# Nanobody mutations against a ribonuclease HI family protein

The target is a ribonuclease HI family protein from a Chloroflexota bacterium: MTGKRLTIRSDGASLGNPGPAAIGVVVEDESGRAVAEIWRRIGEATGNRAEYLALIAGLEQAAKFGAESVNLKLDSQLIVRQLKGEYKSRELKPLYEQALRLLKRFTFFTIEHVSSRDNRIAHALAKRALRRRY

The starting nanobody, numbered sequentially rather than by an antibody scheme: QVQLQESGGGLVQPGGSLRLSCAASGRTFTILQASWFRQAPGKEREFVATANSEVGLTFYADSVQGRFTVSRDNAKNTVYLQMNSLKPEDTAVYYCAILVRGPTGLASPYWGQGTQVTVSS

In silico complex, binder last:
């Protein structure tokens, strides 16, 4: 009865508030091996919007892989608090609702805040996307 | 470790009700998520309902929305599926699936054996 379990590490970056922005995502299997990496520019966005768009891209990729379960590891305390119902924002509500709709597709999910140090790969992918001269 | 005991299945007429139970036992754990799935003969297993305490929300499949309710009794470590207005198409083996956090903080999934629900005259 146990299916594929994936971990999503995600980061959004912006050079302003709003400004040029990008996402970085790592999808890992149960052994911690990356099975997908996503990095791309997303146009103009605030940092918080970029963080949500990175998470959403990770969730879409995990669903595409047919994952039964996802573990979310995010270094944005704001997004973790919003997903846990501990904080609300009118500006981010559509993205929050989109993330919840995607989460419904999985048998299990967990949400964990991690330090920025523990999210280095996602950070590096987002920075890589921004380093490409615009 | 954690052991699951499912109960409450059986034969019921259309329009009737059943209450499934999924009792979790073992030492020192917290239930993070409880889900119900079902599988009819010759069909793929399908999602029925989930209660996720990480986000404080309950989700239902469209086919059962308004008829089924997930609840839990934390004192008994038991999750329930109340099934009302049952239809013949609800006939299936129903599975409880629970994600628990143990004393070390690790989250582990557990599946029940399944319980048969038959809706028929």
């Amino acid at each position: 009865m146990t299916g594929k379990r994936l971990t999503i590490r995600s980061d959004g970056a912006s050079l302003g508030n709003p400004g040029p922005a990008a996402i970085g995502v790592v999808v890992e299997d149960e052994s911690g091996r990356a099975v997908a990496e996503i990095w791309r520019r997303i146009g103009e966005a605030t940092g918080n919007r970029a963080e949500y768009l990175a998470l959403i891209a990770g969730l879409e990729q995990a669903a595409k892989f047919g994952a039964e379960s996802v573990n979310l590891k995010l270094d944005s305390q704001l997004i973790v608090r919003q997903l846990k119902g501990e904080y609300k924002s009118r500006e981010l509500k559509p993205l929050y609702e989109q993330a919840l709709r995607l989460l419904k597709r999985f048998t299990f999910f967990t949400i964990e805040h991690v330090s920025s140090r523990d999210n280095r790969i996602a950070h590096a992918l987002a920075k890589r996307a921004l380093r490409r001269r615009y | 470790q954690v052991q699951l005991q499912e109960s409450g299945g059986g034969l019921v007429q259309p329009g009737g009700s059943l209450r499934l139970s999924c009792a979790a036992s073992g030492r020192t754990f917290t239930i993070l998520q409880a889900s119900w799935f079902r599988q009819a003969p010759g069909k793929e297993r399908e999602f029925v309902a989930t209660a996720n305490s990480e986000v404080g929300l309950t989700f239902y499949a469209d086919s059962v929305q308004g008829r089924f309710t997930v609840s839990r009794d934390n004192a008994k470590n038991t999750v329930y599926l109340q099934m009302n207005s049952l239809k013949p198409e609800d006939t299936a083996v129903y599975y409880c699936a629970i994600l628990v956090r143990g004393p070390t903080g690790l989250a582990s999934p557990y599946w029940g054996q399944g319980t048969q629900v038959t809706v028929s005259s």

All structures and binding effects described here are computed predictions, and none is measured.

## Phenylalanine in place of Leu99

Leu99, in the binder's CDR3, rests against the target's Phe108. What is the predicted consequence of putting phenylalanine there?

Binding is reduced, so the starting design remains the parent. The mutant has no reliable pose to inspect, but a rigid ring may fit poorly beside Phe108.

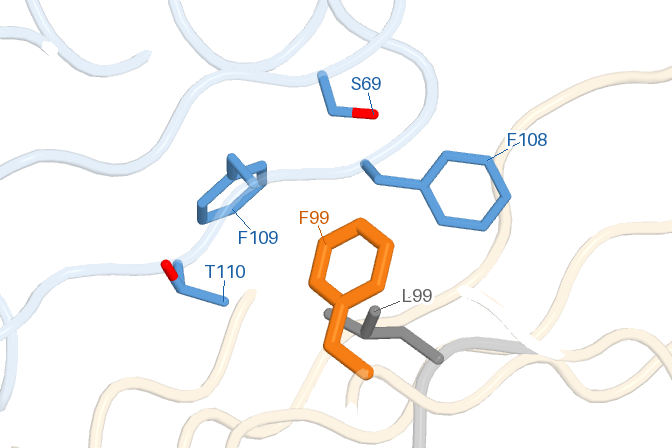
Phenylalanine (orange) in place of Leu99 (gray), with the target's Phe108, Phe109 and Thr110 in blue. Throughout, dashed lines are the polar contacts of just the one model drawn; the description keeps to bonds found in a majority of the models.

## Glutamate in place of Pro109

Pro109 in CDR3 touches the target's Arg5 and Phe108. Relative to the parent, is the glutamate mutant predicted to be a tighter or a looser binder?

Looser, and the parent stays. No trustworthy complex emerges. Although glutamate could in principle pair with Arg5, its charge probably suits the Phe108 ring badly.

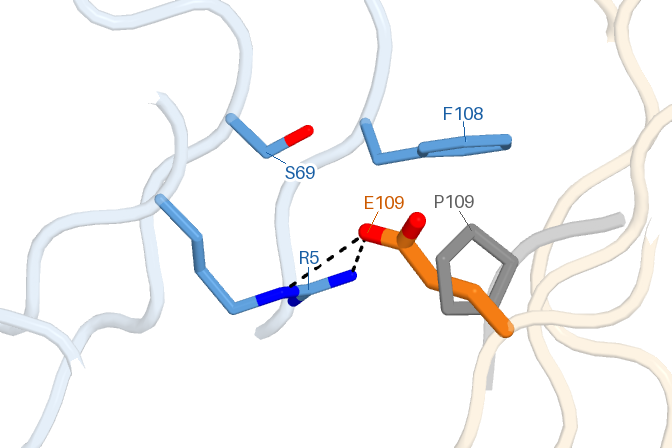
Glutamate in place of Pro109, with the target's Arg5, Ser69 and Phe108.

## Isoleucine in place of Phe59

Phe59 in CDR2 lies against the target's Lys104 and Phe109. Does isoleucine improve predicted recognition?

No, recognition is about the same, and the parent is kept. Isoleucine touches the same residues, and the binder's Asp62 gains a salt bridge with Lys104. An aromatic ring seems unnecessary here.

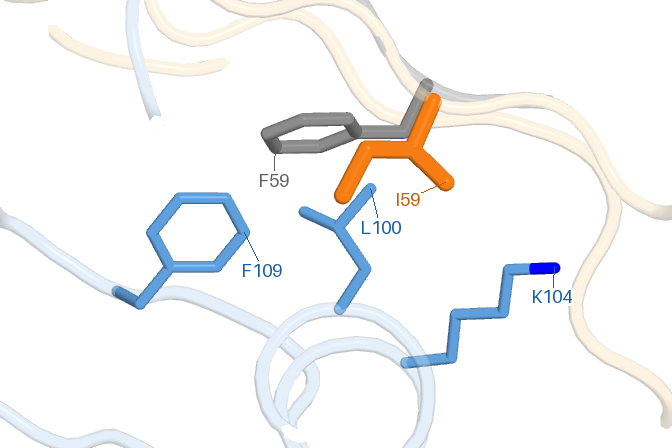
Isoleucine in place of Phe59, with the parent laid onto the new pose beside the target's Leu100, Lys104 and Phe109.

## Valine in place of Asn52

Asn52 in CDR2 touches the target's Phe109 and hydrogen-bonds to its backbone. Would you expect the valine mutant to bind less or more avidly than the parent?

Less avidly, by prediction, so it is dropped. Its placement is uncertain, but valine's side chain cannot hydrogen-bond and may be too short to compensate through packing.

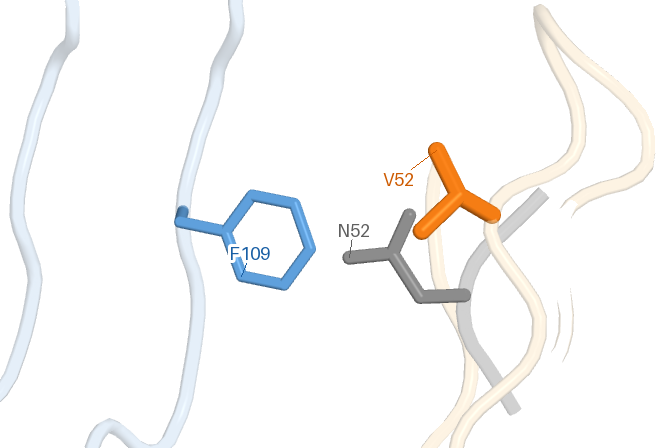
Valine in place of Asn52, with the target's Phe109.

## Valine in place of Gln33 and Pro109, methionine in place of Ala97 and Ile98

Gln33 in CDR1 hydrogen-bonds to the target's backbone at Thr107 and Phe109. All four binder residues meet the target's Phe108, Ile98 only faintly, and Pro109 also touches its Arg5. What do these mutations together do to modelled binding?

They reduce it, and none is kept. No dependable pose results. Losing the Gln33 hydrogen bonds is a plausible cause, but no single mutation can be blamed.

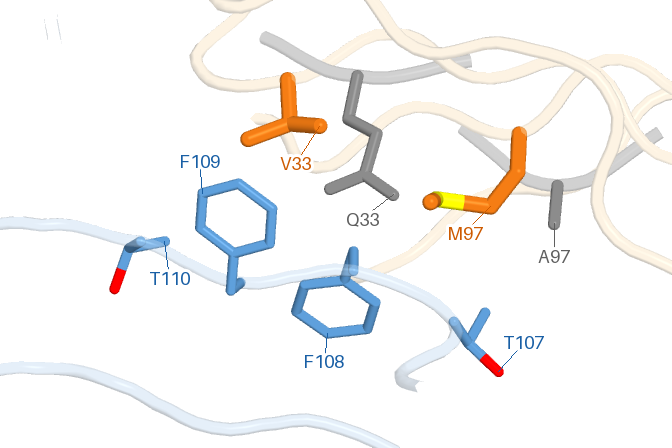
Valine in place of Gln33 and methionine in place of Ala97, with the target's Thr107 through Thr110.

## Tryptophan in place of Ala97

Ala97 in CDR3 sits against the target's Phe108. Is the tryptophan mutant predicted to bind more tightly or more loosely than the parent?

Far more loosely, so alanine stays. The mutant finds no convincing position on the target, perhaps because a space suited to a methyl group cannot hold an indole.

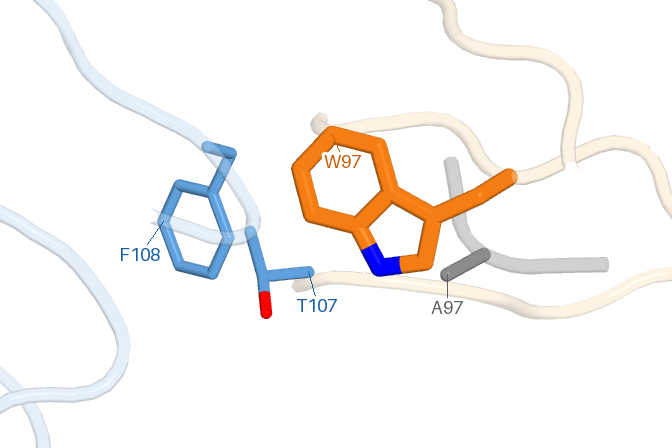
Tryptophan in place of Ala97, with the target's Thr107 and Phe108.

## Glycine in place of Ser35, isoleucine of Phe59, threonine of Ile98 and tryptophan of Pro109

The binder's Ser35 and Ile98 graze the target's Thr107 and Phe108, respectively. Its Phe59 meets the target's Lys104 and Phe109, and its Pro109 the target's Arg5 and Phe108. Does this combination improve computed recognition?

No, recognition worsens greatly, and the parent stands. There is no reliable structure to explain why. Isoleucine at 59 is tolerated alone, so suspicion falls on the other mutations or on the combination.

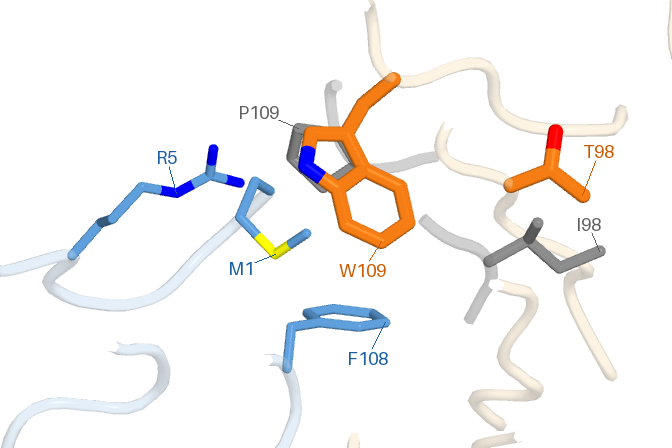
Tryptophan in place of Pro109 and threonine in place of Ile98, with the target's Met1, Arg5 and Phe108.

## Glutamate in place of Phe59

The binder's Phe59 offers an uncharged ring to the target's Lys104 and Phe109. Is the glutamate mutant expected to bind less or more avidly?

More avidly, and it becomes the parent. Glu59 gives up Phe109 but still lies along Lys104 and now forms a salt bridge with it, while the binder's Leu57 also reaches that lysine. Since isoleucine makes little difference here, the charge pairing is the likely benefit.

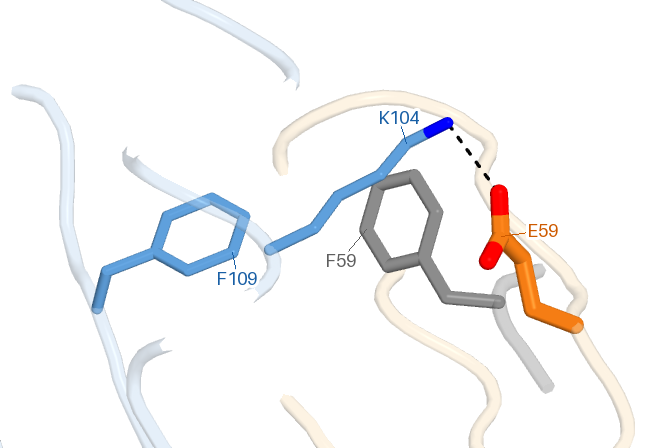
Glutamate in place of Phe59, with the target's Lys104 and Phe109.

## Aspartate in place of Val55

Val55 in CDR2 leans on the target's Phe109. What is the predicted effect of aspartate there?

Binding is greatly reduced, and the parent is retained. No clear pose is found. Burying a carboxylate against a hydrophobic surface probably strips away its water with little in return.

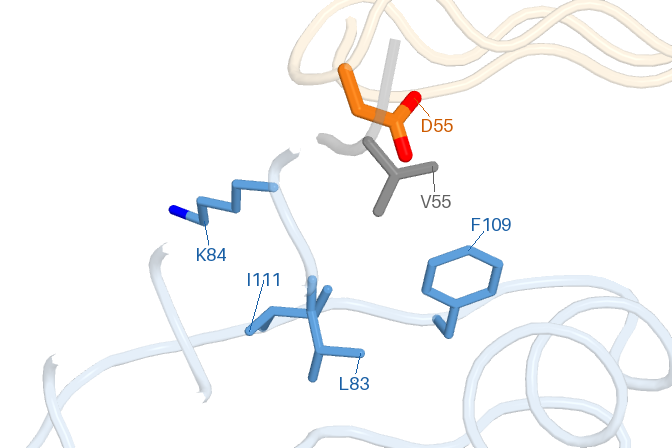
Aspartate in place of Val55, laid onto the parent's pose beside the target's Leu83, Lys84, Phe109 and Ile111.

## Glutamine in place of Glu54, isoleucine of Val55, and proline of Leu106 and Ser108

In CDR2, Glu54 forms a salt bridge with the target's Lys84 and hydrogen-bonds to its Ile111 backbone, while Val55 touches the target's Phe109. In CDR3, Leu106 has no steady partner and Ser108 brushes the target's Arg5. Is this mutant modelled as a tighter or a looser binder?

Tighter, and all four mutations carry forward. Gln54 loses the salt bridge but hydrogen-bonds to the target's backbone at Phe109 and Ile111 and touches Thr110. Ile55 meets the target's Leu83 and Phe109, Pro106 its Thr110, and Pro108 its Arg5. The binder's Pro109 loses Arg5, and its Trp111 loses a hydrogen bond to the target's Glu68. Fuller packing and a stiffer CDR3 may both help, but the credit cannot be divided.

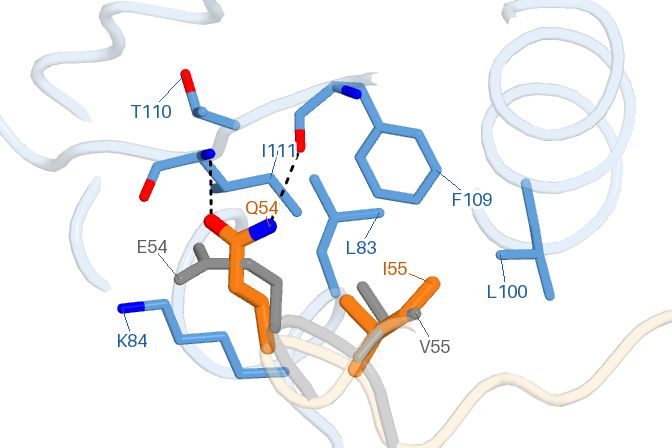
Glutamine in place of Glu54 and isoleucine in place of Val55, with the target's Leu83, Lys84 and Phe109 through Ile111.

## Histidine in place of Leu99

The binder's Leu99 now contacts the target's Phe108 and Thr110. Does histidine confer better predicted recognition?

No, recognition is far worse, and leucine stays. The pose is unresolved, but since phenylalanine also fares badly, this spot seems to suit an aliphatic side chain better than a flat ring.

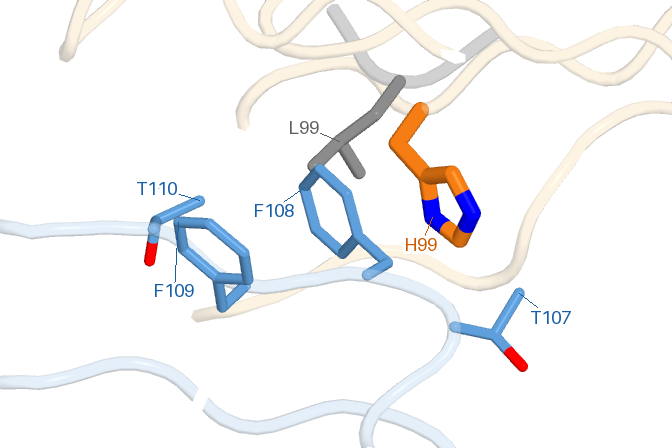
Histidine in place of Leu99, with the target's Thr107 through Thr110.

## Glycine in place of Ser35, arginine of Gln54, phenylalanine of Leu57 and isoleucine of Leu99

The binder's Ser35 skims the target's Thr107 and Phe108, and Gln54 bonds to the target's backbone on either side of Thr110, which it also touches. Leu57 meets the target's Lys104 and Phe109, and Leu99 its Phe108 and Thr110. Would you expect less or more avid binding from this mutant?

Much less avid binding is predicted, so the parent is unchanged. Without a credible pose, the contacts cannot say which mutation is responsible.

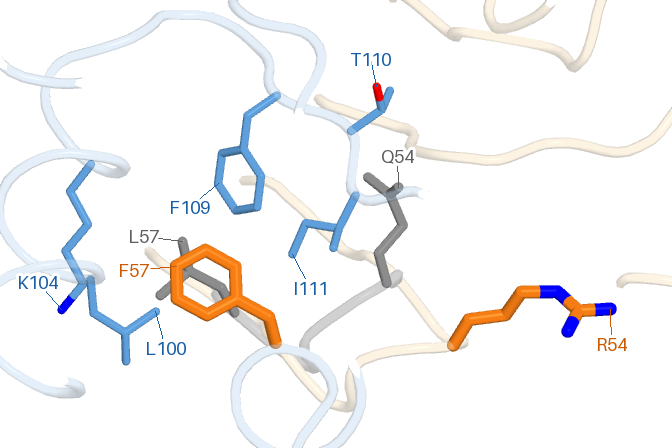
Arginine in place of Gln54 and phenylalanine in place of Leu57, with the target's Leu100, Lys104 and Phe109 through Ile111.

## Alanine in place of Pro109

The binder's Pro109 rests on the target's Phe108. What is the computed consequence of changing it to alanine?

Binding is reduced, and proline is kept. Alanine still touches Phe108. The binder's Ile55 gains the target's Lys84 and Ile111, and the backbone of the binder's Ala107 bonds to the target's Arg5. However, Gln54 loses its hydrogen bond to the target's Phe109, and Pro108 leaves Arg5. Proline may help by holding CDR3 in shape.

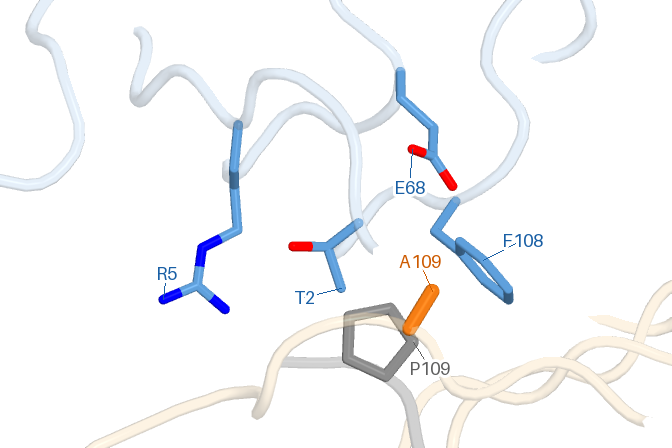
Alanine in place of Pro109, with the target's Thr2, Arg5, Glu68 and Phe108.

## Tryptophan in place of Asn52

In this parent, Asn52 touches the target's Phe109 without its earlier hydrogen bond. Is the tryptophan mutant predicted to be a tighter or a looser binder?

Tighter, and it becomes the parent. Trp52 spans the target's Lys104 and Phe109, while the binder's Leu57 eases off Lys104. The broad indole probably covers surface that neither asparagine nor valine can reach.

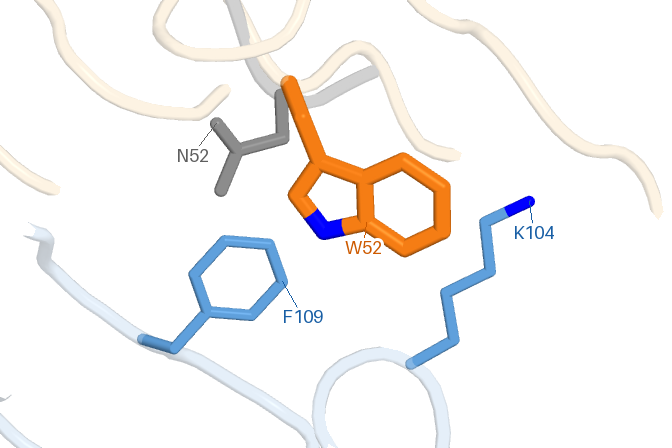
Tryptophan in place of Asn52, with the target's Lys104 and Phe109.

## Methionine in place of Leu57

Leu57 in CDR2 now makes only glancing contact with the target's Leu100 and Lys104. Does methionine improve modelled recognition?

Yes, recognition improves, and the mutation is carried forward. Met57 settles against Leu100 on the target's helix, a gap that its longer, flexible side chain likely closes more easily.

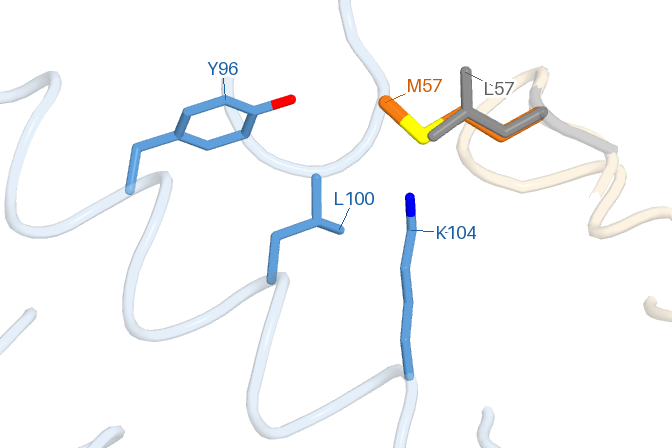
Methionine in place of Leu57, with the target's Tyr96, Leu100 and Lys104.

## Threonine in place of Ala107

Ala107 in CDR3 has no lasting contact with the target. Is the threonine mutant expected to bind less or more avidly than the parent?

About equally avidly, so the parent stays. The threonine only grazes the target's Arg5, probably too lightly to matter.

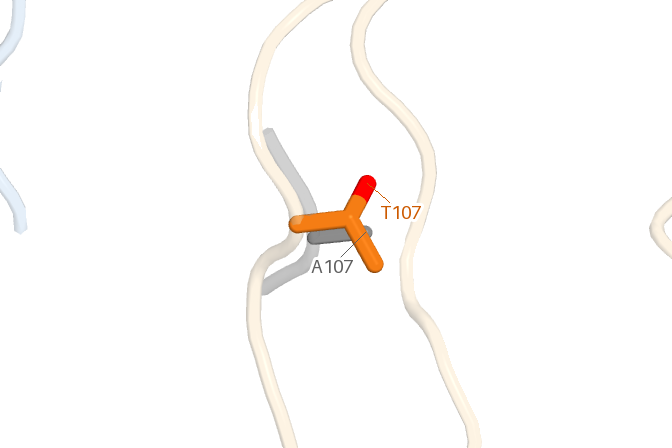
Threonine in place of the binder's Ala107, with no target residue close enough to be drawn.

## Asparagine in place of Trp52, phenylalanine of Glu59, valine of Pro106 and serine of Pro108

The binder's Trp52 covers the target's Lys104 and Phe109, and Glu59 pairs with that lysine. Pro106 touches the target's Thr110, and Pro108 its Arg5. What do these mutations do to predicted binding?

They reduce it, and none is adopted. Asn52 touches Phe109 and regains the bond to its backbone, while Phe59 meets Lys104 without a salt bridge. Val106 has no steady partner, and Ser108 scarcely reaches Arg5. The binder's Trp111 gains the target's Thr107, but Leu32 and Leu99 both lose its Thr110. The earlier single mutants suggest that positions 52 and 59 explain part of the decline.

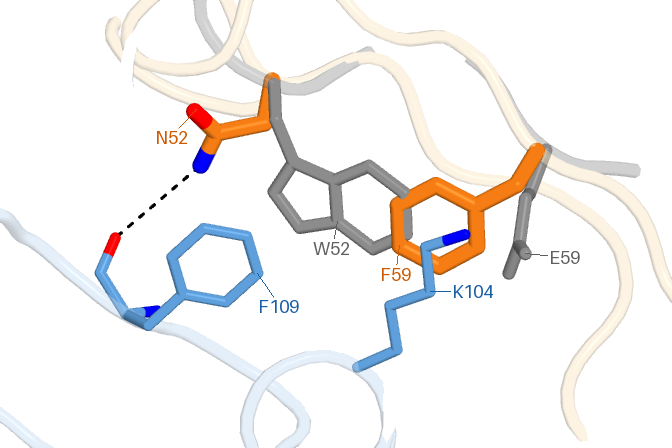
Asparagine in place of Trp52 and phenylalanine in place of Glu59, with the target's Lys104 and Phe109.

## Valine in place of Leu32

Leu32 in CDR1 lies against the target's Thr110. Relative to the parent, is the valine mutant computed to be tighter or looser?

Neither, as predicted affinity roughly matches that of the parent, which is kept. The shorter valine hardly reaches Thr110, suggesting that this contact contributes little.

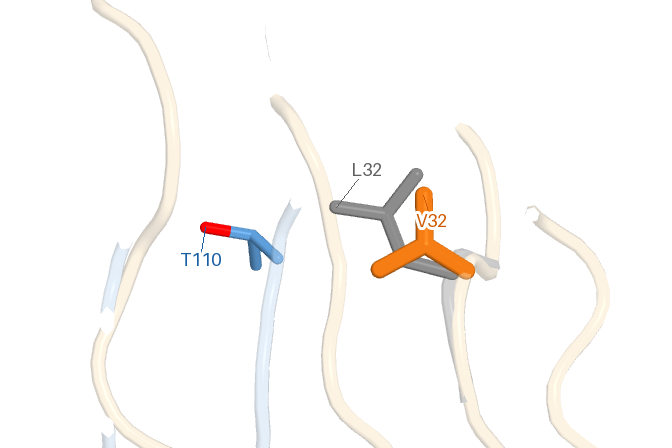
Valine in place of Leu32, with the target's Thr110.

## What the target wants from a binder

The best design is the mutant that introduces Met57, which also carries Trp52, Gln54, Ile55, Glu59, Pro106 and Pro108. It is predicted to bind far better than the starting nanobody, through a confidently modelled interface.

Its sequence: QVQLQESGGGLVQPGGSLRLSCAASGRTFTILQASWFRQAPGKEREFVATAWSQIGMTEYADSVQGRFTVSRDNAKNTVYLQMNSLKPEDTAVYYCAILVRGPTGPAPPYWGQGTQVTVSS

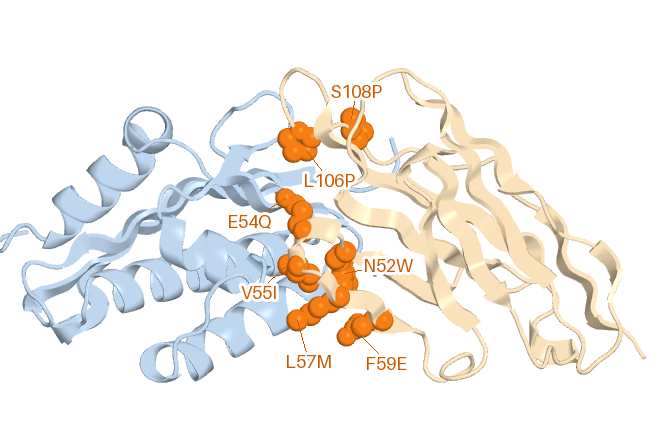
The final complex, with the target pale blue, the binder pale orange and the side chains that differ from the start as orange spheres.

The predictions favor a binder that follows the target's strand from Thr107 to Ile111, bonding to its backbone through the amides of Gln33 and Gln54 and covering its side chains with nonpolar ones. Around the target's Phe108, they favor a small Ala97, an aliphatic Leu99 and a rigid Pro109, alongside the framework's Trp111. The framework's Phe37 covers the target's Thr107.

CDR2 appears to have more room for change. There the predictions favor a broad Trp52 across the target's Phe109 and Lys104, an acidic Glu59 paired with that lysine, a flexible Met57 reaching the target's Leu100, and a hydrophobic residue at 55. Gln54, Ile55, Pro106 and Pro108 are supported only as a group.

On the binder, the predictions argue against bulk at 97, rings at 99, valine at 52, a negative charge at 55 and the loss of proline at 109.